# Side-chain swaps in a nanobody against a bacterial AMMECR1 domain protein

The target is a bacterial AMMECR1 domain-containing protein. Its site spans a loop carrying proline, arginine and phenylalanine, a partly hydrophobic strand surface, and a helical patch with several charged residues.

Target sequence: MSSTSDLVFSPAQREALLGLAWESIERGLHGERIRLDASHYDDVLGADGASFVTLNLSGNLRGCIGSLEAHQPLVLDVSSNAHSAAFRDPRFSPVSARDLPQLDIHISVLTPASPMTFRSEAHLIEQLQPGVDGLILSLGTQRGTFLPSVWESLPDARDFLQQLKRKAGLPADFWSDDVRVDRYSTVSVSR

Starting nanobody: QVQLVESGGGLVQAGGSLRLSCTASGYIRSILAMAWYRQAPGKERELVAAIYMSGGIDYADSVKGRFTISRDNTKNTVSLQMDSLKPEDTAVYYCNAEILSPSGKFPVDFWGQGTQVTVSS

Predicted complex (target, then binder):
Amino acid sequence: MSSTSDLVFSPAQREALLGLAWESIERGLHGERIRLDASHYDDVLGADGASFVTLNLSGNLRGCIGSLEAHQPLVLDVSSNAHSAAFRDPRFSPVSARDLPQLDIHISVLTPASPMTFRSEAHLIEQLQPGVDGLILSLGTQRGTFLPSVWESLPDARDFLQQLKRKAGLPADFWSDDVRVDRYSTVSVSR
Amino acid sequence: QVQLVESGGGLVQAGGSLRLSCTASGYIRSILAMAWYRQAPGKERELVAAIYMSGGIDYADSVKGRFTISRDNTKNTVSLQMDSLKPEDTAVYYCNAEILSPSGKFPVDFWGQGTQVTVSS
Repeated sequence: MSSTSDLVFSPAQREALLGLAWESIERGLHGERIRLDASHYDDVLGADGASFVTLNLSGNLRGCIGSLEAHQPLVLDVSSNAHSAAFRDPRFSPVSARDLPQLDIHISVLTPASPMTFRSEAHLIEQLQPGVDGLILSLGTQRGTFLPSVWESLPDARDFLQQLKRKAGLPADFWSDDVRVDRYSTVSVSR
Repeated sequence: QVQLVESGGGLVQAGGSLRLSCTASGYIRSILAMAWYRQAPGKERELVAAIYMSGGIDYADSVKGRFTISRDNTKNTVSLQMDSLKPEDTAVYYCNAEILSPSGKFPVDFWGQGTQVTVSS
């Protein structure tokens, strides 16, 4: 079981995850799903994890599917998301065999989220780390999540938080001391 | 920064029509999907219609045959033509867009502030 903020994969673990993503896509070209037994993997790869799989074809985004919460072993999550990114992302046509030589796979694994402490909205904003922090904002049943990659489009922390509130179903200028915020990060796995 | 601006809401009698519009502007390389969601008082926000860069379209079952989503890629605008409106269509309607920035490798979804639609009986 990895730590919350220091998730690190060995070279062998990185190769295993990338290999599973590739195999999942290759089998999917033949209408098959990869078969895995998570108990045959080490404690890190076999533990519950949340991942995103991003596909680029000749440098252009071609699919991006993932999980925001850990609900299955990481190896199963990566394999499932790779298949979905290749064949079930409605924004793109399914990957074909001709695409494989120009296809690049990027895997992002989410670290466990941990609560933030803050005295005010201003204090929260001061603590945010652009380019690093993923955030989960909650108020009662209302909840929104932004991945760290969102900073690429919303580099100003105030704008980031305003859009996160809208994603959670709250007004952009809303604030209450009952708001809860958890932070997490991602670990990239690519060749 | 990216902005989504909605327009076209209002009050209409049952059986009537409205056309909602939403324009995305700002730091945009491509828009992978645009969608309309709605939220009635006391209910969860629900998808109404989505249109994808691939050309695919999804509708909620409750609006099929009455609502039509369309997209103008030259203006980054999505529209929702709402015909045969019913009182149960009363809600705040929210624009949503999944946008890839010029420097970004991953899409981000943006949300508008919403526009009120009220259908009187």

Numbering runs sequentially along each chain, without an antibody scheme. Every structure and every gain, loss or tie here is computed rather than measured.

In the starting model, binder Leu32, Glu98 and CDR2 gather around the target's Pro90–Phe92 loop. CDR3 crosses the strands and helices, while the framework's Arg45 and Trp111 meet target Arg166 and Lys167. Each variant is built from, and compared with, the best design so far, called the parent sequence.

## Arg29Lys/Ser54Tyr/Pro107Phe

Together, Arg29Lys/Ser54Tyr/Pro107Phe is predicted to be severely damaging, and the nanobody cannot be placed reliably. In the parent sequence, Arg29 in CDR1 has no stable partner, Ser54 in CDR2 hydrogen-bonds to the target backbone at Pro90 and Arg91, and Pro107 in CDR3 rests on target Leu61 and Cys64. Two new aromatic rings may crowd these surfaces, though no swap is isolated.

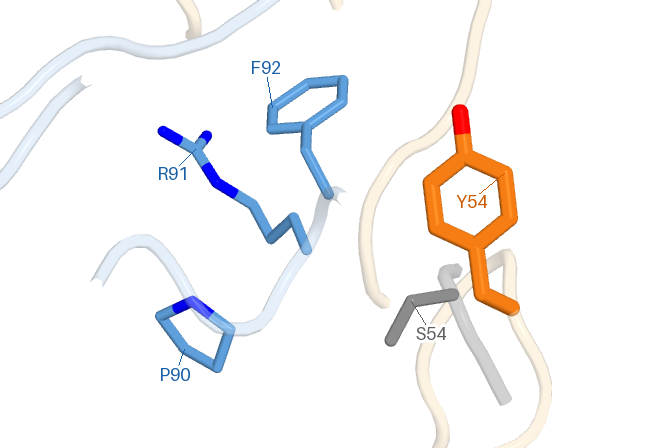
Ser54Tyr, with the old side chain gray, the new one orange, and target Pro90, Arg91 and Phe92 blue. These views use one predicted model apiece and draw its polar contacts as dashes; some don't hold up in repeat predictions, and the text doesn't count them.

## Met53Leu

With Met53Leu, the nanobody is predicted to bind far worse. The CDR2 methionine lies against target Phe92, whereas the leucine variant yields no trustworthy complex. Both residues are hydrophobic, so shape may matter: branched leucine adapts less readily than flexible methionine.

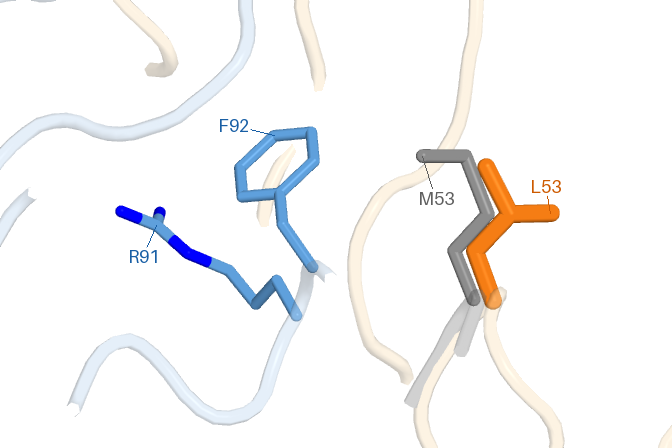
Met53Leu overlaid on the parent pose, beside target Arg91 and Phe92.

## Val108Gly

The CDR3 swap Val108Gly is predicted to be harmful. Valine covers Val150 and Ser153 on the target's helical patch, and glycine keeps neither contact. The likely cost is lost nonpolar burial, perhaps with a floppier loop.

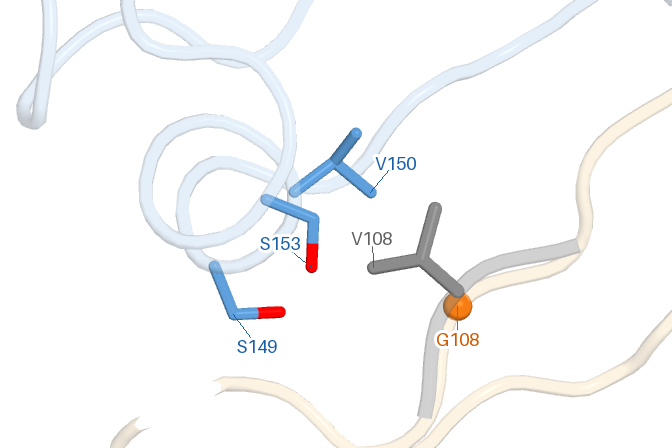
Val108Gly near target Ser149, Val150 and Ser153.

## Leu32Asn

In CDR1, Leu32Asn is predicted to be highly damaging. Leucine nestles against target Arg91 and Phe92, and with asparagine the binding mode becomes uncertain. Although similar in size, a polar amide is probably a poor partner for the phenyl ring and the arginine's aliphatic stem.

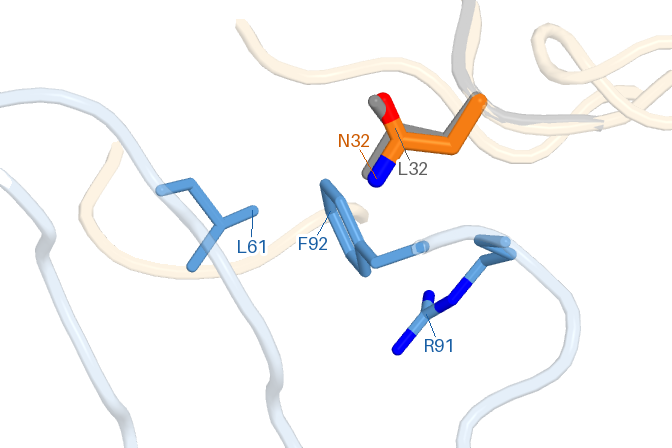
Leu32Asn superposed on the parent pose, with target Leu61, Arg91 and Phe92.

## Leu32Phe/Ser54Gly/Pro107Glu

The Leu32Phe/Ser54Gly/Pro107Glu variant is predicted to bind much worse, leaving no dependable model of its contacts. It adds bulk beside target Phe92, removes the hydroxyl that bonds to target Pro90, and brings a charge toward target Leu61 and Cys64. Any of these could be responsible.

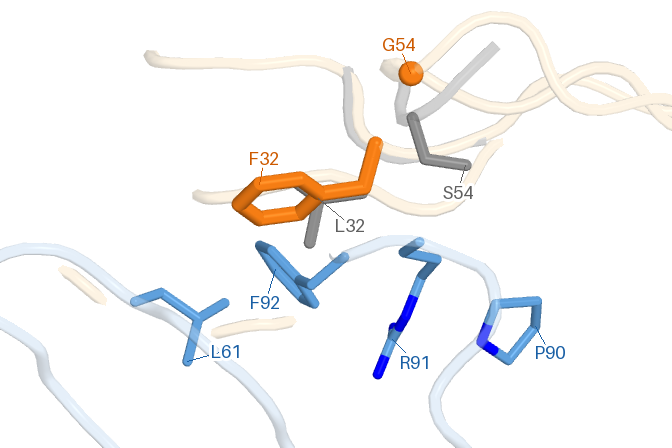
Leu32Phe/Ser54Gly on the parent pose, with target Leu61 and Pro90–Phe92.

## Leu32Phe/Ser54Asp/Ser101Ala

Combining Leu32Phe/Ser54Asp/Ser101Ala is predicted to be very harmful. Binder Phe32 keeps target Phe92 but trades Arg91 for Leu61. Asp54 bonds to the target's Ser93 backbone instead of Pro90 and Arg91, and Ala101 in CDR3 settles against target Ser153, which serine only grazed. A looser hold on Arg91 may contribute, but the three effects cannot be separated.

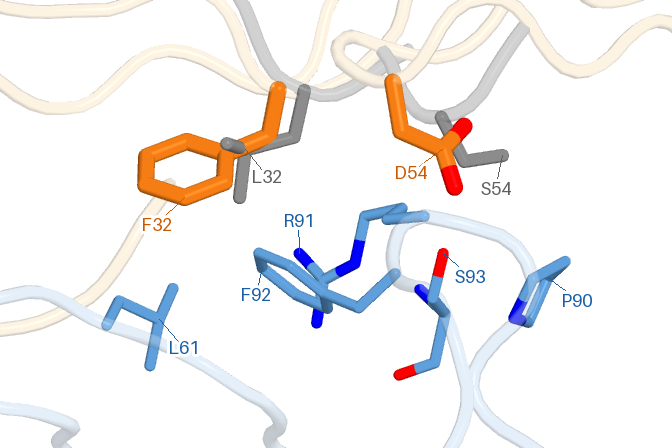
Leu32Phe/Ser54Asp with target Leu61 and Pro90–Ser93.

## Phe110Pro

At the end of CDR3, Phe110Pro is predicted to be strongly damaging. The ring normally lies across target Ser153, Leu154 and Gln163, and the variant finds no convincing orientation. Proline removes that broad surface and a backbone NH, so both packing and loop geometry may suffer.

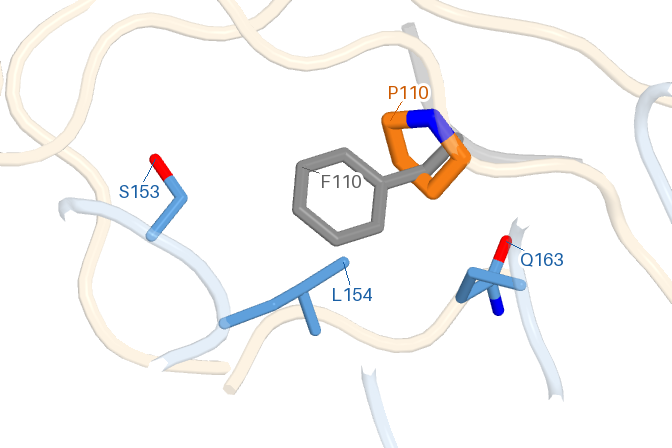
Phe110Pro overlaid on the parent pose, against target Ser153, Leu154 and Gln163.

## Glu98Leu

Glu98Leu is predicted to make binding far worse. The glutamate, at the base of CDR3, forms a salt bridge with target Arg91. Leucine cannot, and its complex is poorly defined, which suggests that this arginine needs a countercharge.

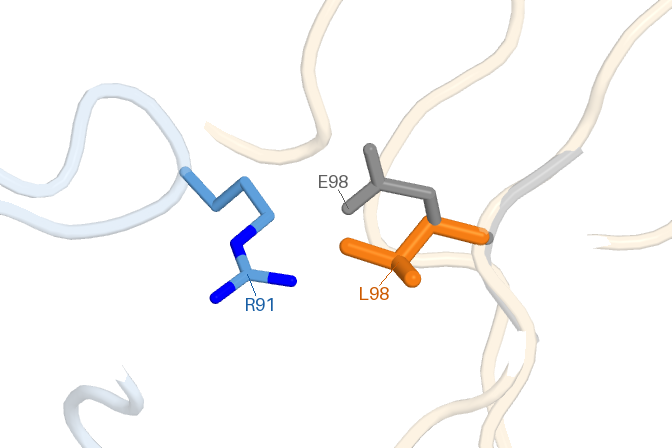
Glu98Leu on the parent pose, opposite target Arg91.

## Ser54Tyr/Gly104Phe/Phe106Trp

The triple swap Ser54Tyr/Gly104Phe/Phe106Trp is predicted to be severely harmful, with no credible placement. Besides altering the serine at the target loop, it enlarges two CDR3 residues: Gly104, which skims target Glu152, and Phe106, which sits on target Thr54 and Ser149. Excess bulk is plausible, as is the loss of glycine's backbone freedom.

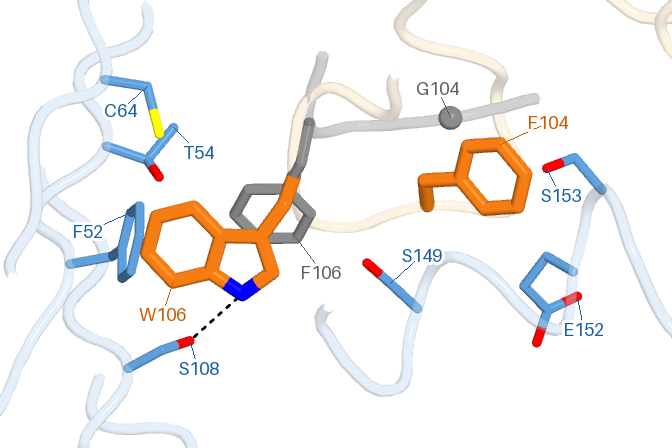
Gly104Phe/Phe106Trp among target residues including Thr54, Ser149 and Glu152.

## Leu32Trp/Met53Phe/Pro107Glu

A nanobody carrying Leu32Trp/Met53Phe/Pro107Glu is predicted to bind much worse. Large rings replace two aliphatic neighbors of target Phe92, and a carboxylate replaces the proline on target Leu61 and Cys64. Crowding or a buried charge could explain this, but the model is too uncertain to say.

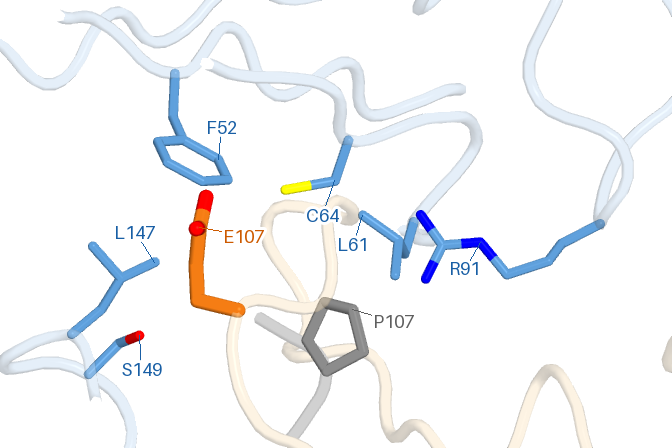
Pro107Glu superposed on the parent pose, near target Leu61, Cys64 and Arg91.

## Ser54Glu

On its own, Ser54Glu is predicted to be advantageous. Glutamate gives up the bonds to target Pro90 and Arg91, stays against Phe92, and hydrogen-bonds to both the backbone and side chain of Ser93. Binder Phe106 also picks up target His106. The earlier aspartate, accompanied by other swaps, bonded only to the Ser93 backbone, so the extra methylene may supply useful reach. This variant becomes the parent sequence.

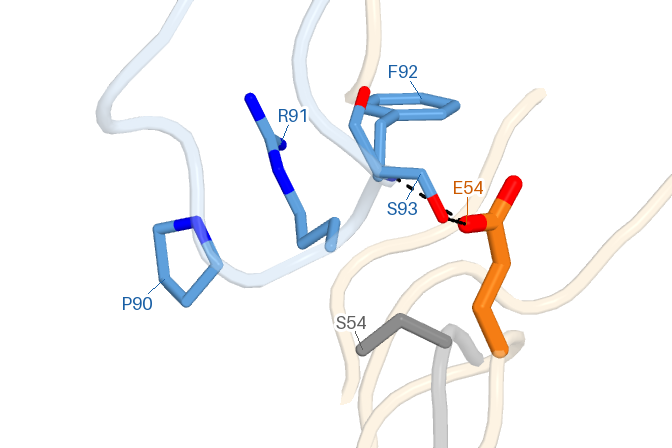
Ser54Glu beside target Pro90, Arg91, Phe92 and Ser93.

## Phe106Ser

Phe106Ser is predicted to be tolerated, with essentially no net change. The ring contacts target Thr54, His106 and Ser149, whereas serine only brushes Thr54, Cys64 and Ser149. Elsewhere, binder Ser103 gains a bond to the backbone of target Glu152, while binder Phe110 loses target Ser153. The ring seems dispensable, perhaps because the loop compensates, but the swap is not carried forward.

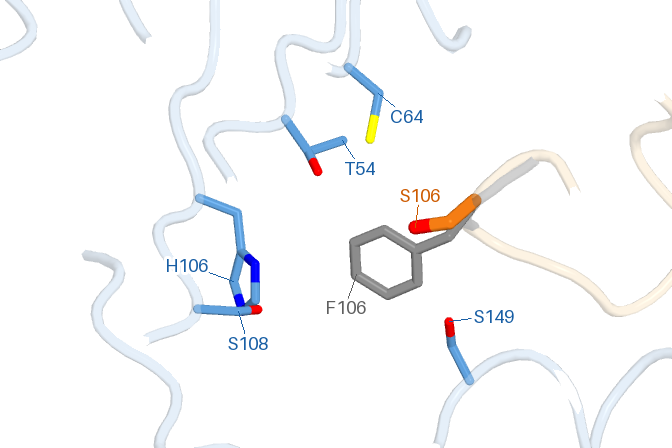
Phe106Ser near target Thr54, Cys64, His106 and Ser149.

## Phe110Tyr

Adding a hydroxyl through Phe110Tyr is predicted to be helpful. Tyrosine keeps target Leu154 and Gln163, loses Ser153, and shows no hydrogen bond of its own to the target. Binder Ser101 now hydrogen-bonds to target Glu152, which binder Pro102 also meets. Meanwhile, binder Met53 and Phe106 release target Phe92 and His106, respectively. The benefit may therefore be indirect, through a reseating of CDR3. Tyr110 joins Glu54 in the parent sequence.

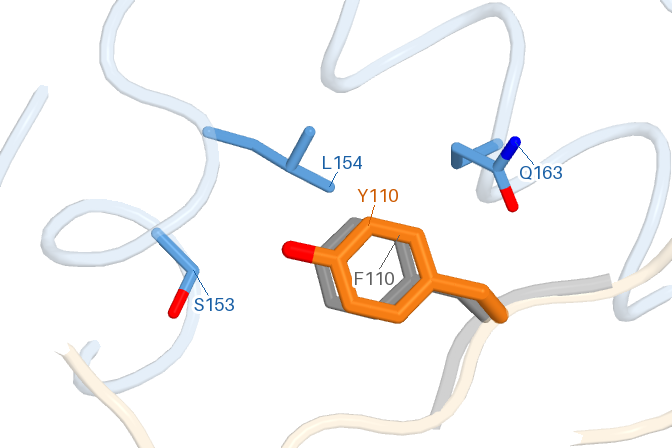
Phe110Tyr with target Ser153, Leu154 and Gln163.

## Ser30Lys/Glu98Asp/Leu100Ser

The Ser30Lys/Glu98Asp/Leu100Ser variant is predicted to bind better. The shorter Asp98 preserves the salt bridge to target Arg91 and now also lies against that residue. Ser100 in CDR3 abandons leucine's contact with target Leu61, and CDR1 position 30 has no lasting contact either way. New hydrogen bonds link binder Arg29 to target Asn60, and the backbone of binder Lys105 to target Asn56. The loops may fit more closely, though no single swap can take the credit. All three enter the parent sequence.

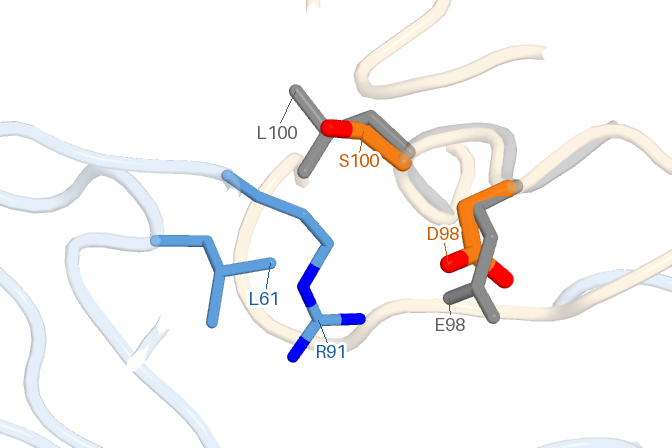
Glu98Asp/Leu100Ser with target Leu61 and Arg91.

## Glu54Ser/Asp98Glu/Tyr110Phe

Restoring three starting residues with Glu54Ser/Asp98Glu/Tyr110Phe is predicted to be harmless, about level with the parent sequence, which is retained. Ser54 returns from target Ser93 to Pro90 and Arg91, Glu98 keeps the salt bridge, and Phe110 still covers target Leu154 and Gln163. Binder Ala33 and Met53 gain contacts with target Arg91 and Phe92, respectively. The earlier gains at positions 54 and 110 thus appear to depend on context, or to be offset here.

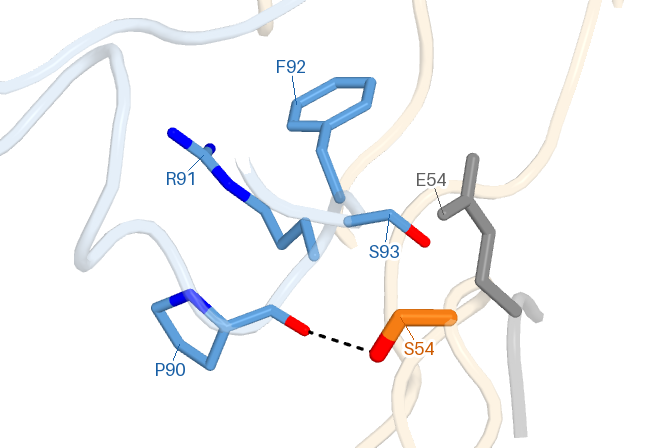
Glu54Ser beside target Pro90, Arg91, Phe92 and Ser93.

## Pro102Tyr

Within CDR3, Pro102Tyr is predicted to be very damaging. Proline leans on target Glu152 and Ser153, and the tyrosine variant has no well-defined docking. The compact ring may hold a turn that the larger, less constrained residue cannot maintain.

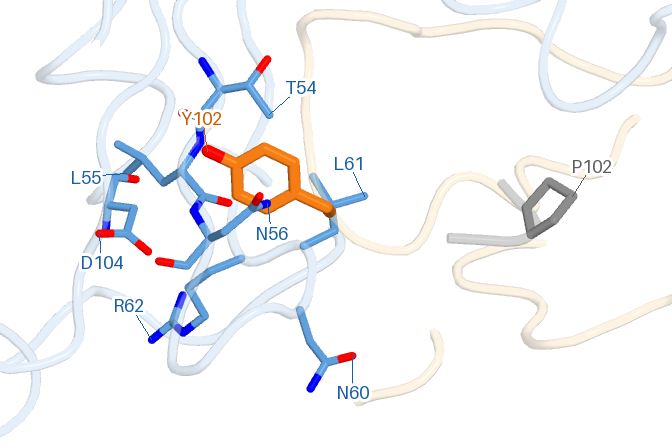
Pro102Tyr on the parent pose, with target residues including Asn56, Asn60 and Leu61.

## The resulting design: Ser30Lys/Ser54Glu/Glu98Asp/Leu100Ser/Phe110Tyr

The best design overall carries these five swaps. It is predicted to bind far better than the starting nanobody, and its interface is modelled with confidence.

Final sequence: QVQLVESGGGLVQAGGSLRLSCTASGYIRKILAMAWYRQAPGKERELVAAIYMEGGIDYADSVKGRFTISRDNTKNTVSLQMDSLKPEDTAVYYCNADISSPSGKFPVDYWGQGTQVTVSS

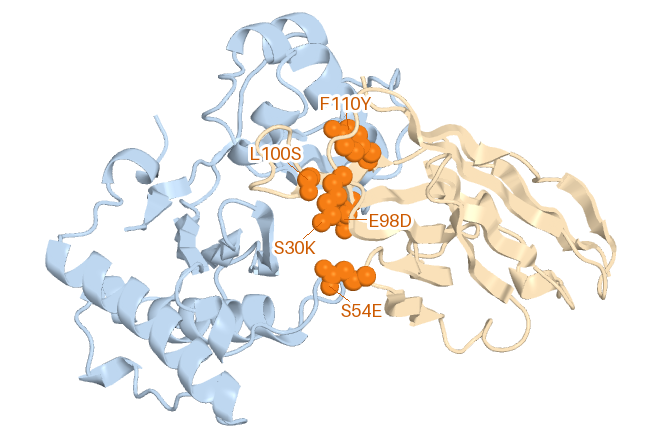
The final complex, with the target pale blue, the binder pale orange, and side chains that differ from the start as orange spheres.

At the target's Pro90–Ser93 loop, the predictions favor an acid, aspartate or glutamate, at binder position 98 to pair with Arg91, supported by binder Leu32 and Met53. The methionine's contact comes and goes, so it does not fully explain that preference. Position 54 suits glutamate or serine, each with its own hydrogen bonds.

On the helical patch, they favor valine at binder position 108, tyrosine or phenylalanine at 110, and proline at 102. Binder Arg45, Asp109 and Trp111 hold the target's Arg166–Lys167 pair in both the starting and final models, but remain untested. Toward the strands, binder positions 100 and 106 can accept serine, while Pro107 is safest kept, although it is only ever changed alongside other swaps.

The predictions argue against removing the charge at 98, making 32 polar, putting leucine at 53, or reshaping CDR3 with Tyr102, Gly108 or Pro110. They also disfavor adding several bulky aromatics at once.